Q: The target is a Rap1a immunity protein domain-containing protein from Pseudomonas.

Target sequence: MLPKIRWAILTVMTMASAQPAFAYTGNDLVDWSRGFDAMQSGGVATWKDGMFVGYVAGVAETVNGVIYCPKREPTHLQNAAIVAKQLKANPEVWAEDASVIVVTALRSVAPCPKP

Starting nanobody, numbered sequentially along the chain: QVQLQESGGGLVQAGGSLRLSCAASGTDYIFLYMGWYRQAPGKERELVAGITVFGSTNYADSVKSRFTISRDNAKNTVYLQMNSLKPEDTAVYYCAAKLSFFTGEAYWGQGTQVTVSS

Computed backbone of the complex, before any changes:
């Protein structure tokens, strides 16, 4: 096995693993959340509602106790509702990464002190 | 009051390396975004590199593969490793950070001079 092949393989894997995955944006959150109010009012849940609630839940769990410190454990639907409200109010940020929009919304209601 | 303090600038020969640091003080909150901008004489300020609290990065095309941004969330500190420096990289480098994407302004450091001699 040539040493150059080993380095080339490592470089390709490192560059591939270092490349960020396609990042969702606020525009994706908006698309997924269009039916969210209707669903909460007794409408039929769609797969986009699941994407929206699931994405928000994933971020919320990741930042809970580090960036987002609610006094009581909110439900996943409650966290999604917080994000949906801020999305509607802030169209100017829809091109930003979805993850930072979610965190901005959640921290605005329950920030943590510096660790 | 939020303050950003840059360090690590200076004079270096072309092909050399520098590591910039920017430490935040005056807030208990982790910045959701930190980044480096630069301004050469007679030019507009331009983004060099940015990093989110989750580690997602973006780079100006002119510095890709040569510069690496990183951060330490516990210290609210952002770093810029600058390798293979060119005279064109000569500028004042500014640290910037955001606590919120909905309201509030970006915070800026005072700048640190980077000079790359040929």
């Amino acid at each position: 096995m040539l040493p150059k092949i080993r380095w080339a393989i490592l470089t390709v894997m490192t560059m591939a693993s270092a490349q960020p995955a396609f990042a969702y944006t606020g525009n994706d959150l908006v698309d997924w959340s269009r039916g969210f109010d209707a669903m909460q009012s007794g409408g039929v849940a769609t797969w986009k509602d699941g994407m929206f609630v699931g994405y928000v839940a994933g971020v919320a769990e990741t930042v809970n106790g580090v960036i987002y410190c609610p006094k009581r454990e909110p439900t996943h639907l409650q966290n999604a509702a917080i994000v949906a409200k801020q999305l509607k109010a802030n169209p100017e940020v829809w091109a930003e990464d979805a993850s930072v929009i979610v965190v901005t919304a959640l921290r605005s209601v329950a920030p943590c002190p510096k660790p | 009051q939020v303050q950003l303090q840059e360090s690590g600038g200076g004079l270096v020969q072309a092909g050399g390396s520098l590591r910039l640091s920017c430490a935040a003080s005056g807030t208990d909150y982790i910045f959701l975004y930190m980044g480096w901008y630069r301004q050469a004489p007679g030019k507009e300020r331009e983004l060099v590199a940015g990093i989110t609290v989750f580690g997602s990065t973006n780079y100006a095309d002119s510095v890709k593969s040569r510069f690496t941004i990183s951060r330490d969330n516990a210290k609210n500190t952002v770093y810029l490793q600058m390798n293979s420096l060119k005279p064109e990289d000569t500028a004042v480098y500014y640290c910037a950070a955001k606590l919120s994407f909905f309201t509030g302004e970006a915070y800026w450091g005072q700048g640190t001079q980077v000079t790359v001699s040929s």

All structures and binding changes here are computed predictions, not measurements.

The first trial puts leucine in place of the binder's Tyr29, a CDR1 residue resting against target Pro111. What happens?

A: The mutation is predicted to strengthen binding, so this design becomes the parent. Leu29 lies against target Arg107 instead of the proline. Its compact, nonpolar side chain may suit the hydrocarbon stem of the arginine.

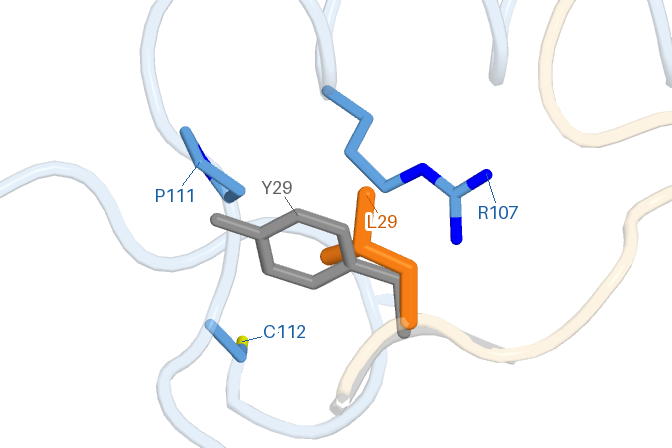
Leucine (orange) replaces Tyr29 (gray), with target Arg107, Pro111 and Cys112 in blue. Throughout, dashed lines are the polar contacts of just the one model drawn; the discussion ignores those that don't recur across predictions.

Q: Ser100, in the binder's CDR3, only grazes target Thr104. What about glycine in its place?

A: That comes out behind in the prediction. Gly100 brushes target Thr104 and Arg107, and binder Leu32 gains target Val100, but binder Val53 and Phe102 lose touch with target Ile67 and Ile101, respectively. Glycine may leave the loop too flexible.

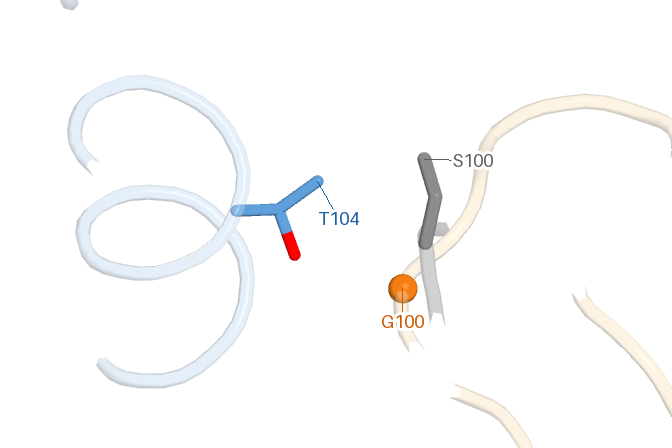
Glycine replaces Ser100, shown with target Thr104.

Q: Next come glycine in place of Ile30 and asparagine in place of Leu32, both in CDR1. The backbone of Ile30 hydrogen-bonds to target Arg107, while Leu32 sits against target Val103, Thr104 and Arg107.

A: Together they are predicted to weaken binding greatly, and no reliable bound arrangement emerges. Removing two hydrophobic side chains probably undermines this part of the interface, though the blame cannot be divided between them.

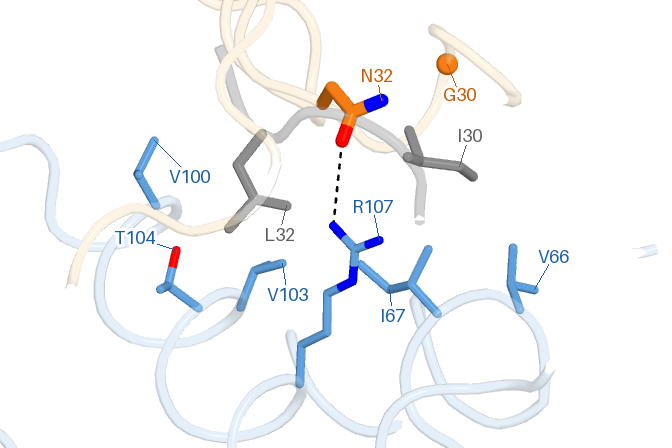
Glycine replaces Ile30 and asparagine replaces Leu32, near target Val103, Thr104 and Arg107.

Q: How does methionine fare in place of Val53, the CDR2 residue touching target Ile67?

A: It is computed to be strongly unfavorable, leaving the nanobody's placement uncertain. Methionine is also hydrophobic, so the trouble may be its length, although there are no dependable contacts to confirm that.

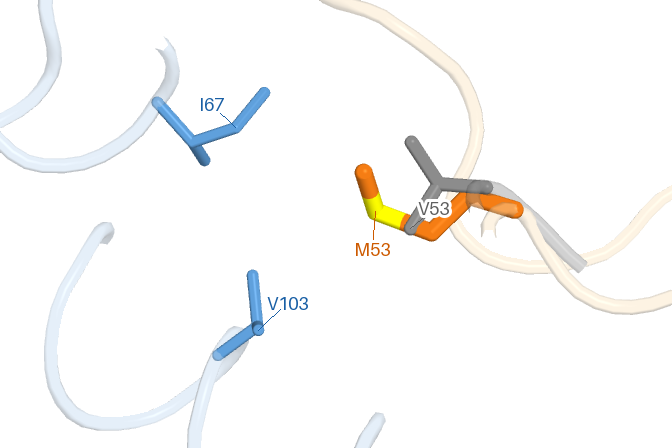
Methionine replaces Val53, beside target Ile67 and Val103.

Q: And methionine in place of Phe101, which CDR3 sets against target Glu96 and Val100?

A: Predicted binding is essentially unchanged, and the parent stays. Met101 meets the same two target residues, suggesting that an aromatic ring is dispensable here.

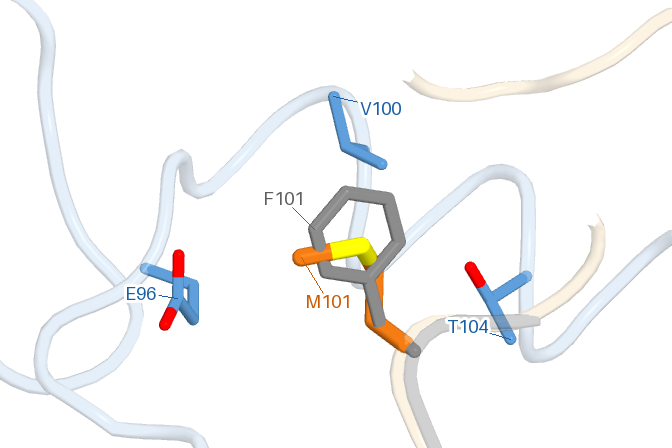
Methionine replaces Phe101, with target Glu96, Val100 and Thr104.

Q: Its neighbor Phe102 nestles among target Gln86, Asn90, Val93, Ile101, Thr104 and Ala105. What does leucine do in its place?

A: This design is predicted to bind far worse, and its position on the target cannot be trusted. Phenylalanine's broad, flat ring probably fills this pocket in a way that the smaller, branched leucine cannot.

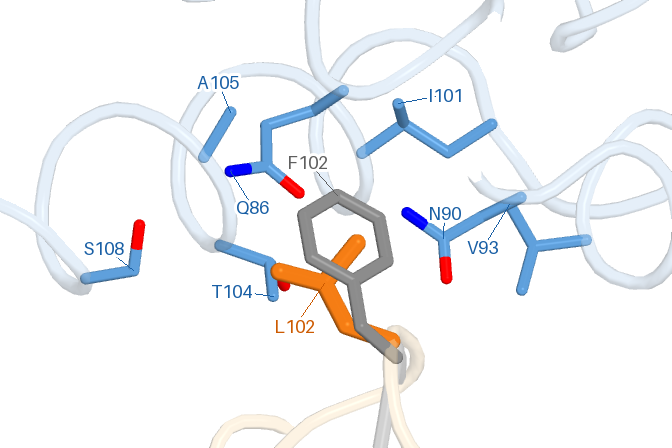
Leucine replaces Phe102, among target Gln86, Asn90, Val93, Ile101, Thr104 and Ala105.

Q: What about leucine in place of the binder's Phe101, again starting from contacts with target Glu96 and Val100?

A: It comes out ahead in the prediction and is carried forward. Leu101 keeps both contacts and adds target Ile101. Since methionine made no difference, the gain likely reflects how leucine's branched tip fits this largely nonpolar patch.

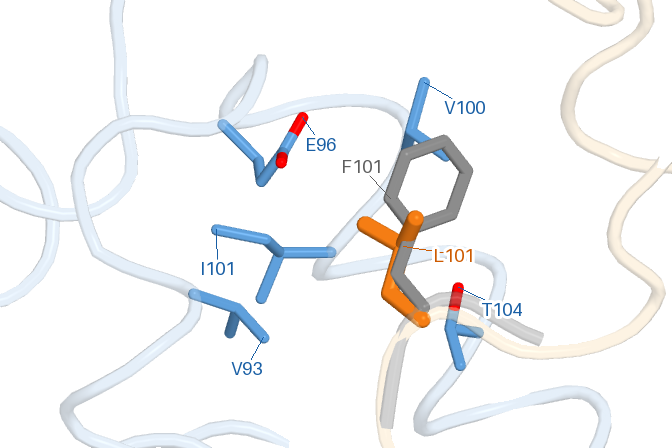
Leucine replaces Phe101, near target Glu96, Val100 and Ile101.

Q: Now tyrosine goes in place of the binder's Ser100, with its faint contact to target Thr104.

A: The mutation is predicted to destabilize the complex severely. For all its bulk, Tyr100 only skims target Thr104 and Arg107. Binder Leu101 gains target Thr104, while binder Leu32 loses target Val103. With glycine also behind, this position may help shape the loop, a job that seems to suit serine.

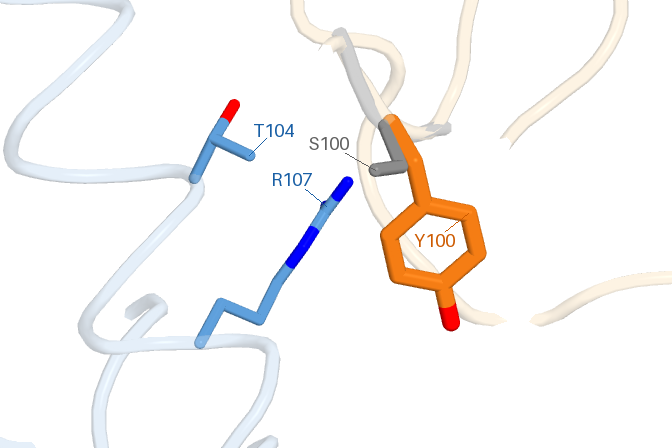
Tyrosine replaces Ser100, beside target Thr104 and Arg107.

Q: What follows from aspartate in place of the binder's Ile30, whose backbone bonds to target Arg107?

A: It is computed to be unfavorable. Asp30 keeps that hydrogen bond and even forms a salt bridge with target Lys114, so the contacts alone do not explain the result. Possibly a charge is costly so near the hydrophobic target residues Val66 and Ile67.

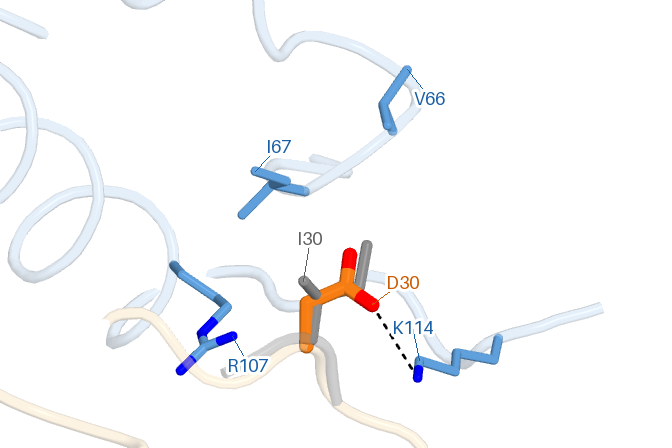
Aspartate replaces Ile30, with target Val66, Ile67, Arg107 and Lys114.

Q: The next trial combines leucine in place of Tyr33 in CDR1 with lysine in place of Asn58 in CDR2. Neither original residue has a steady contact with the target.

A: The pair is predicted to stabilize the complex, and both mutations enter the parent. Leu33 now touches target Val100, while Lys58 makes no lasting contact. The added hydrophobic packing is a plausible reason, but neither mutation is tried alone, so the credit stays with the pair.

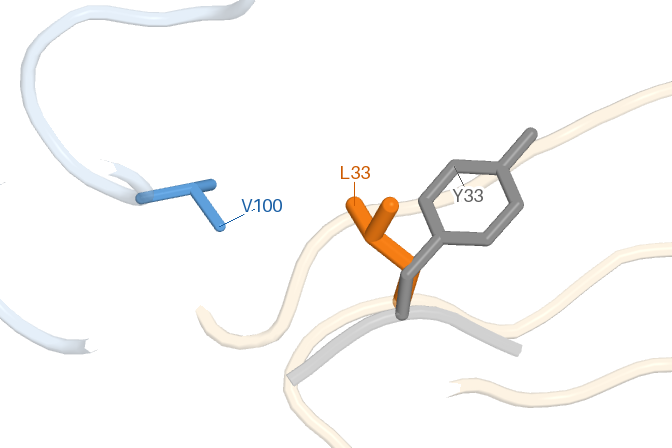
Leucine replaces Tyr33, next to target Val100.

Q: Thr52, in CDR2, also leans on target Val100. What if asparagine takes its place?

A: The prediction is about level, so threonine stays. Asn52 keeps that contact and hydrogen-bonds to target Asp97, and binder Leu32 picks up target Val100. The new bond may only repay the cost of pulling polar groups away from water.

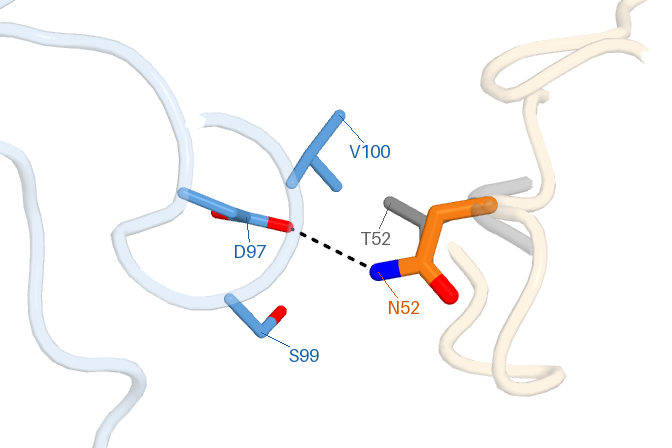
Asparagine replaces Thr52, with target Asp97, Ser99 and Val100.

Q: Consider isoleucine in place of the binder's Leu101 with tryptophan in place of its Phe102. The leucine touches target Glu96, Val100 and Ile101, and the phenylalanine occupies the pocket between target Gln86, Asn90, Val93, Ile101, Thr104 and Ala105.

A: This combination is predicted to bind worse. The new isoleucine trades target Glu96 for Val93 and Thr104, while Trp102 keeps the pocket contacts except target Ile101. The larger ring may sit less snugly, or the isoleucine may shift the loop; the trial cannot separate them.

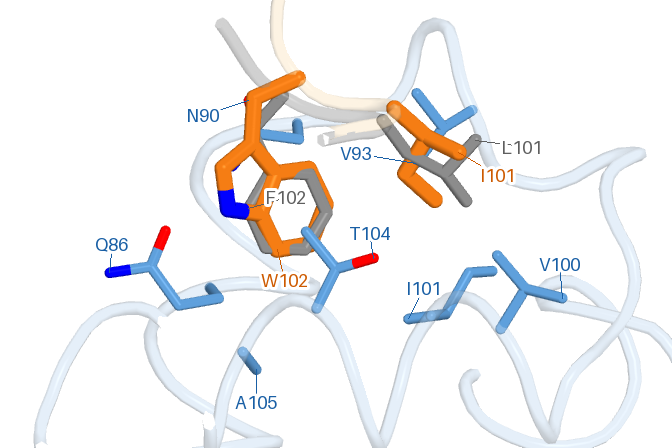
Isoleucine replaces Leu101 and tryptophan replaces Phe102, near target Val93, Val100, Ile101 and Thr104.

Q: How about valine in place of the binder's Ile30, the backbone partner of target Arg107?

A: Predicted binding hardly moves, and isoleucine is retained. Val30 preserves the hydrogen bond and touches target Ile67. Set beside the aspartate result, this suggests a preference for a branched, nonpolar side chain, with some leeway in size.

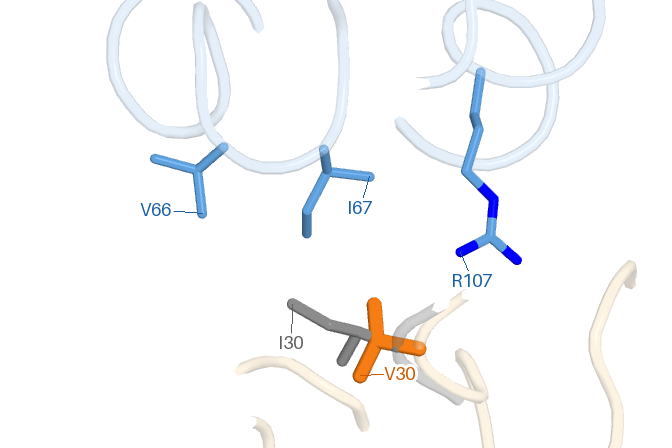
Valine replaces Ile30, beside target Val66, Ile67 and Arg107.

Q: Next, the binder takes isoleucine in place of Leu32 and tyrosine in place of Ser100. The leucine contacts target Val103, Thr104 and Arg107, and the serine lightly touches target Thr104.

A: The design comes out far behind in the prediction. Ile32 exchanges target Thr104 for Val100, and Tyr100 lies against target Arg107, which binder Leu29 no longer reaches. Binder Val53 gains target Ile67, and binder Leu101 gains target Val93 and a backbone hydrogen bond to target Thr104. Tyrosine alone was already strongly unfavorable in the prediction, so it may account for the loss, leaving the isoleucine's effect unknown.

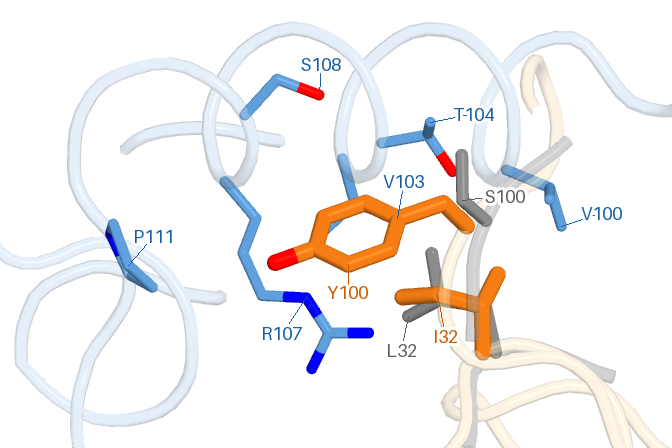
Isoleucine replaces Leu32 and tyrosine replaces Ser100, near target Val100, Val103, Thr104 and Arg107.

Q: What about valine in place of the binder's Leu32, with asparagine in place of Phe54 in CDR2? The leucine covers target Val103, Thr104 and Arg107, and the phenylalanine covers target Val63, Ser99 and Val103.

A: They are predicted to weaken binding sharply. Val32 touches only target Val100. Asn54 hydrogen-bonds to target Asp97 and Ser99, and the backbone of binder Leu101 to target Thr104. Meanwhile binder Asp28, Leu29 and Leu33 lose their packing against target Lys114, Arg107 and Val100, respectively. The new bonds apparently cannot make up for so much lost packing, though neither mutation is isolated.

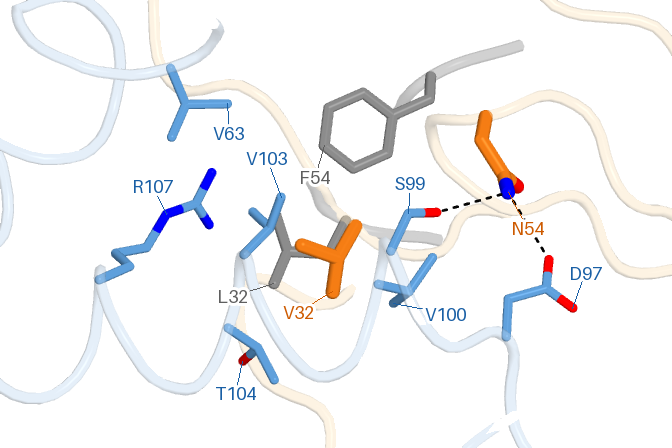
Valine replaces Leu32 and asparagine replaces Phe54, near target Val63, Asp97, Ser99, Val100 and Val103.

Q: Asp28, in CDR1, lies against target Lys114 and forms a salt bridge with it. What does glutamate do in its place?

A: It is computed to be roughly neutral, and aspartate stays. Glu28 still touches the lysine but lacks the salt bridge, which suggests that this bond contributes little.

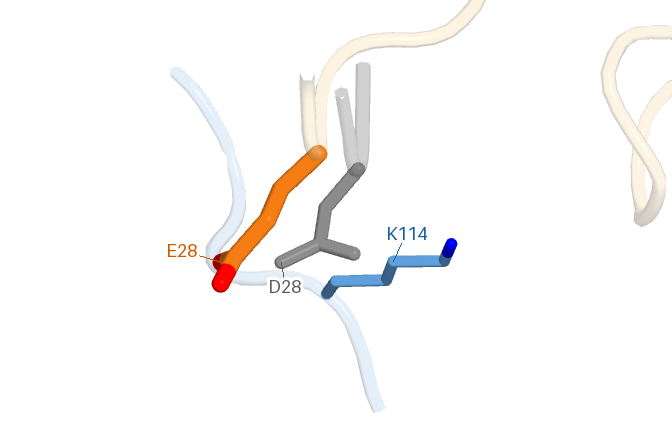
Glutamate replaces Asp28, next to target Lys114.

Q: And arginine in place of the binder's Leu32, over target Val103, Thr104 and Arg107?

A: A large destabilization of the complex is predicted, with no credible binding arrangement. A long, positive side chain probably fits poorly against a largely nonpolar helix face, especially beside the target's own positive Arg107.

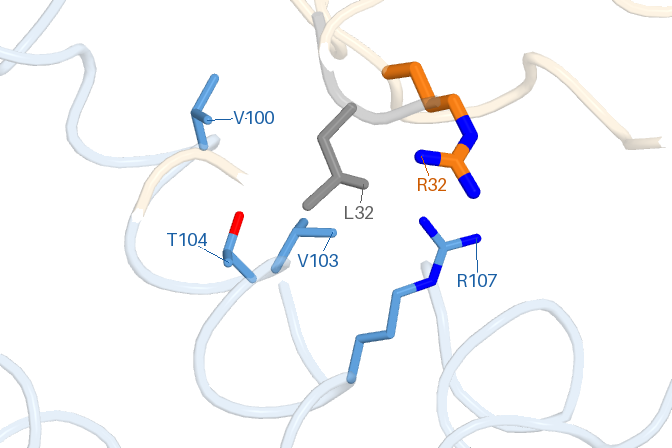
Arginine replaces Leu32, near target Val100, Val103, Thr104 and Arg107.

Q: What happens with valine in place of the binder's Ile30 and histidine in place of its Ser100? The isoleucine's backbone bonds to target Arg107, and the serine just brushes target Thr104.

A: The pair is computed to be unfavorable. Val30 again keeps the backbone bond and meets target Ile67. His100 rests on target Thr104 and hydrogen-bonds to target Ser108, while binder Leu101 gains target Val93. Valine alone was neutral on this parent, so histidine is the likely cause. The added contacts do not explain the loss, but a disturbed loop shape would fit the glycine and tyrosine results too.

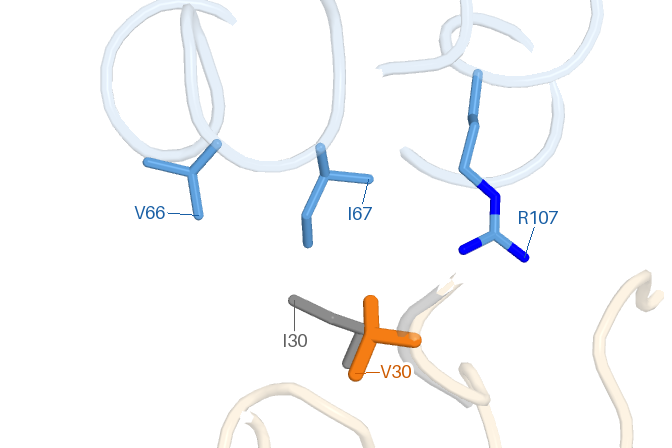
Valine replaces Ile30, shown with target Val66, Ile67 and Arg107.

Q: Which design is best overall?

A: The current parent, which is predicted to bind far better than the starting nanobody and has a confidently modelled interface. It carries leucine in place of Tyr29, Tyr33 and Phe101, and lysine in place of Asn58.

Its sequence is: QVQLQESGGGLVQAGGSLRLSCAASGTDLIFLLMGWYRQAPGKERELVAGITVFGSTKYADSVKSRFTISRDNAKNTVYLQMNSLKPEDTAVYYCAAKLSLFTGEAYWGQGTQVTVSS

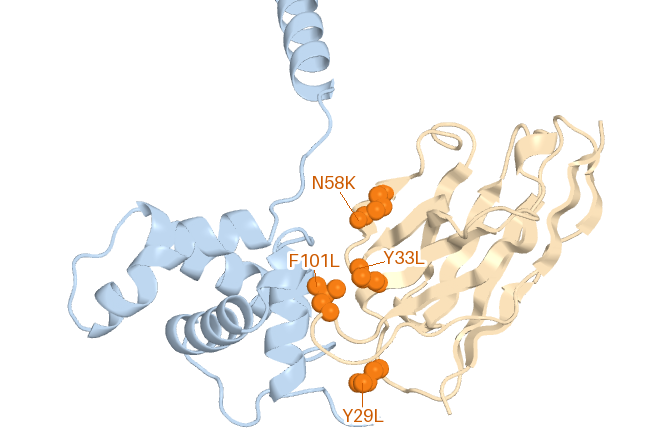
The whole final complex shows the target in pale blue, the binder in pale orange and the side chains that differ from the start as orange spheres.

Q: What does this target want from a binder?

A: The predictions favor well-fitted hydrophobic side chains along the target helix running from Ser99 to Arg107. On the binder, that means phenylalanine at 102 in the pocket by target Val93, Ile101 and Ala105, leucine at 101 against target Val100 and Ile101, and leucine at 32 across target Val103, Thr104 and Arg107. Binder Phe54 covers target Val63 and Val103, and binder Leu33 meets target Val100, though neither is examined alone. Target Arg107 takes packing from binder Leu29 and hydrogen bonds from the backbones of binder Ile30 and Leu99.

Elsewhere on the binder, the predictions favor serine at 100, valine over methionine at 53, and isoleucine or valine at 30, while tolerating conservative swaps at 28 and 52. They argue against aspartate at 30, arginine at 32, leucine at 102, and glycine or rings at 100. Extra hydrogen bonds and salt bridges bring no predicted gain in these trials, so they appear to be a poor trade for snug nonpolar packing.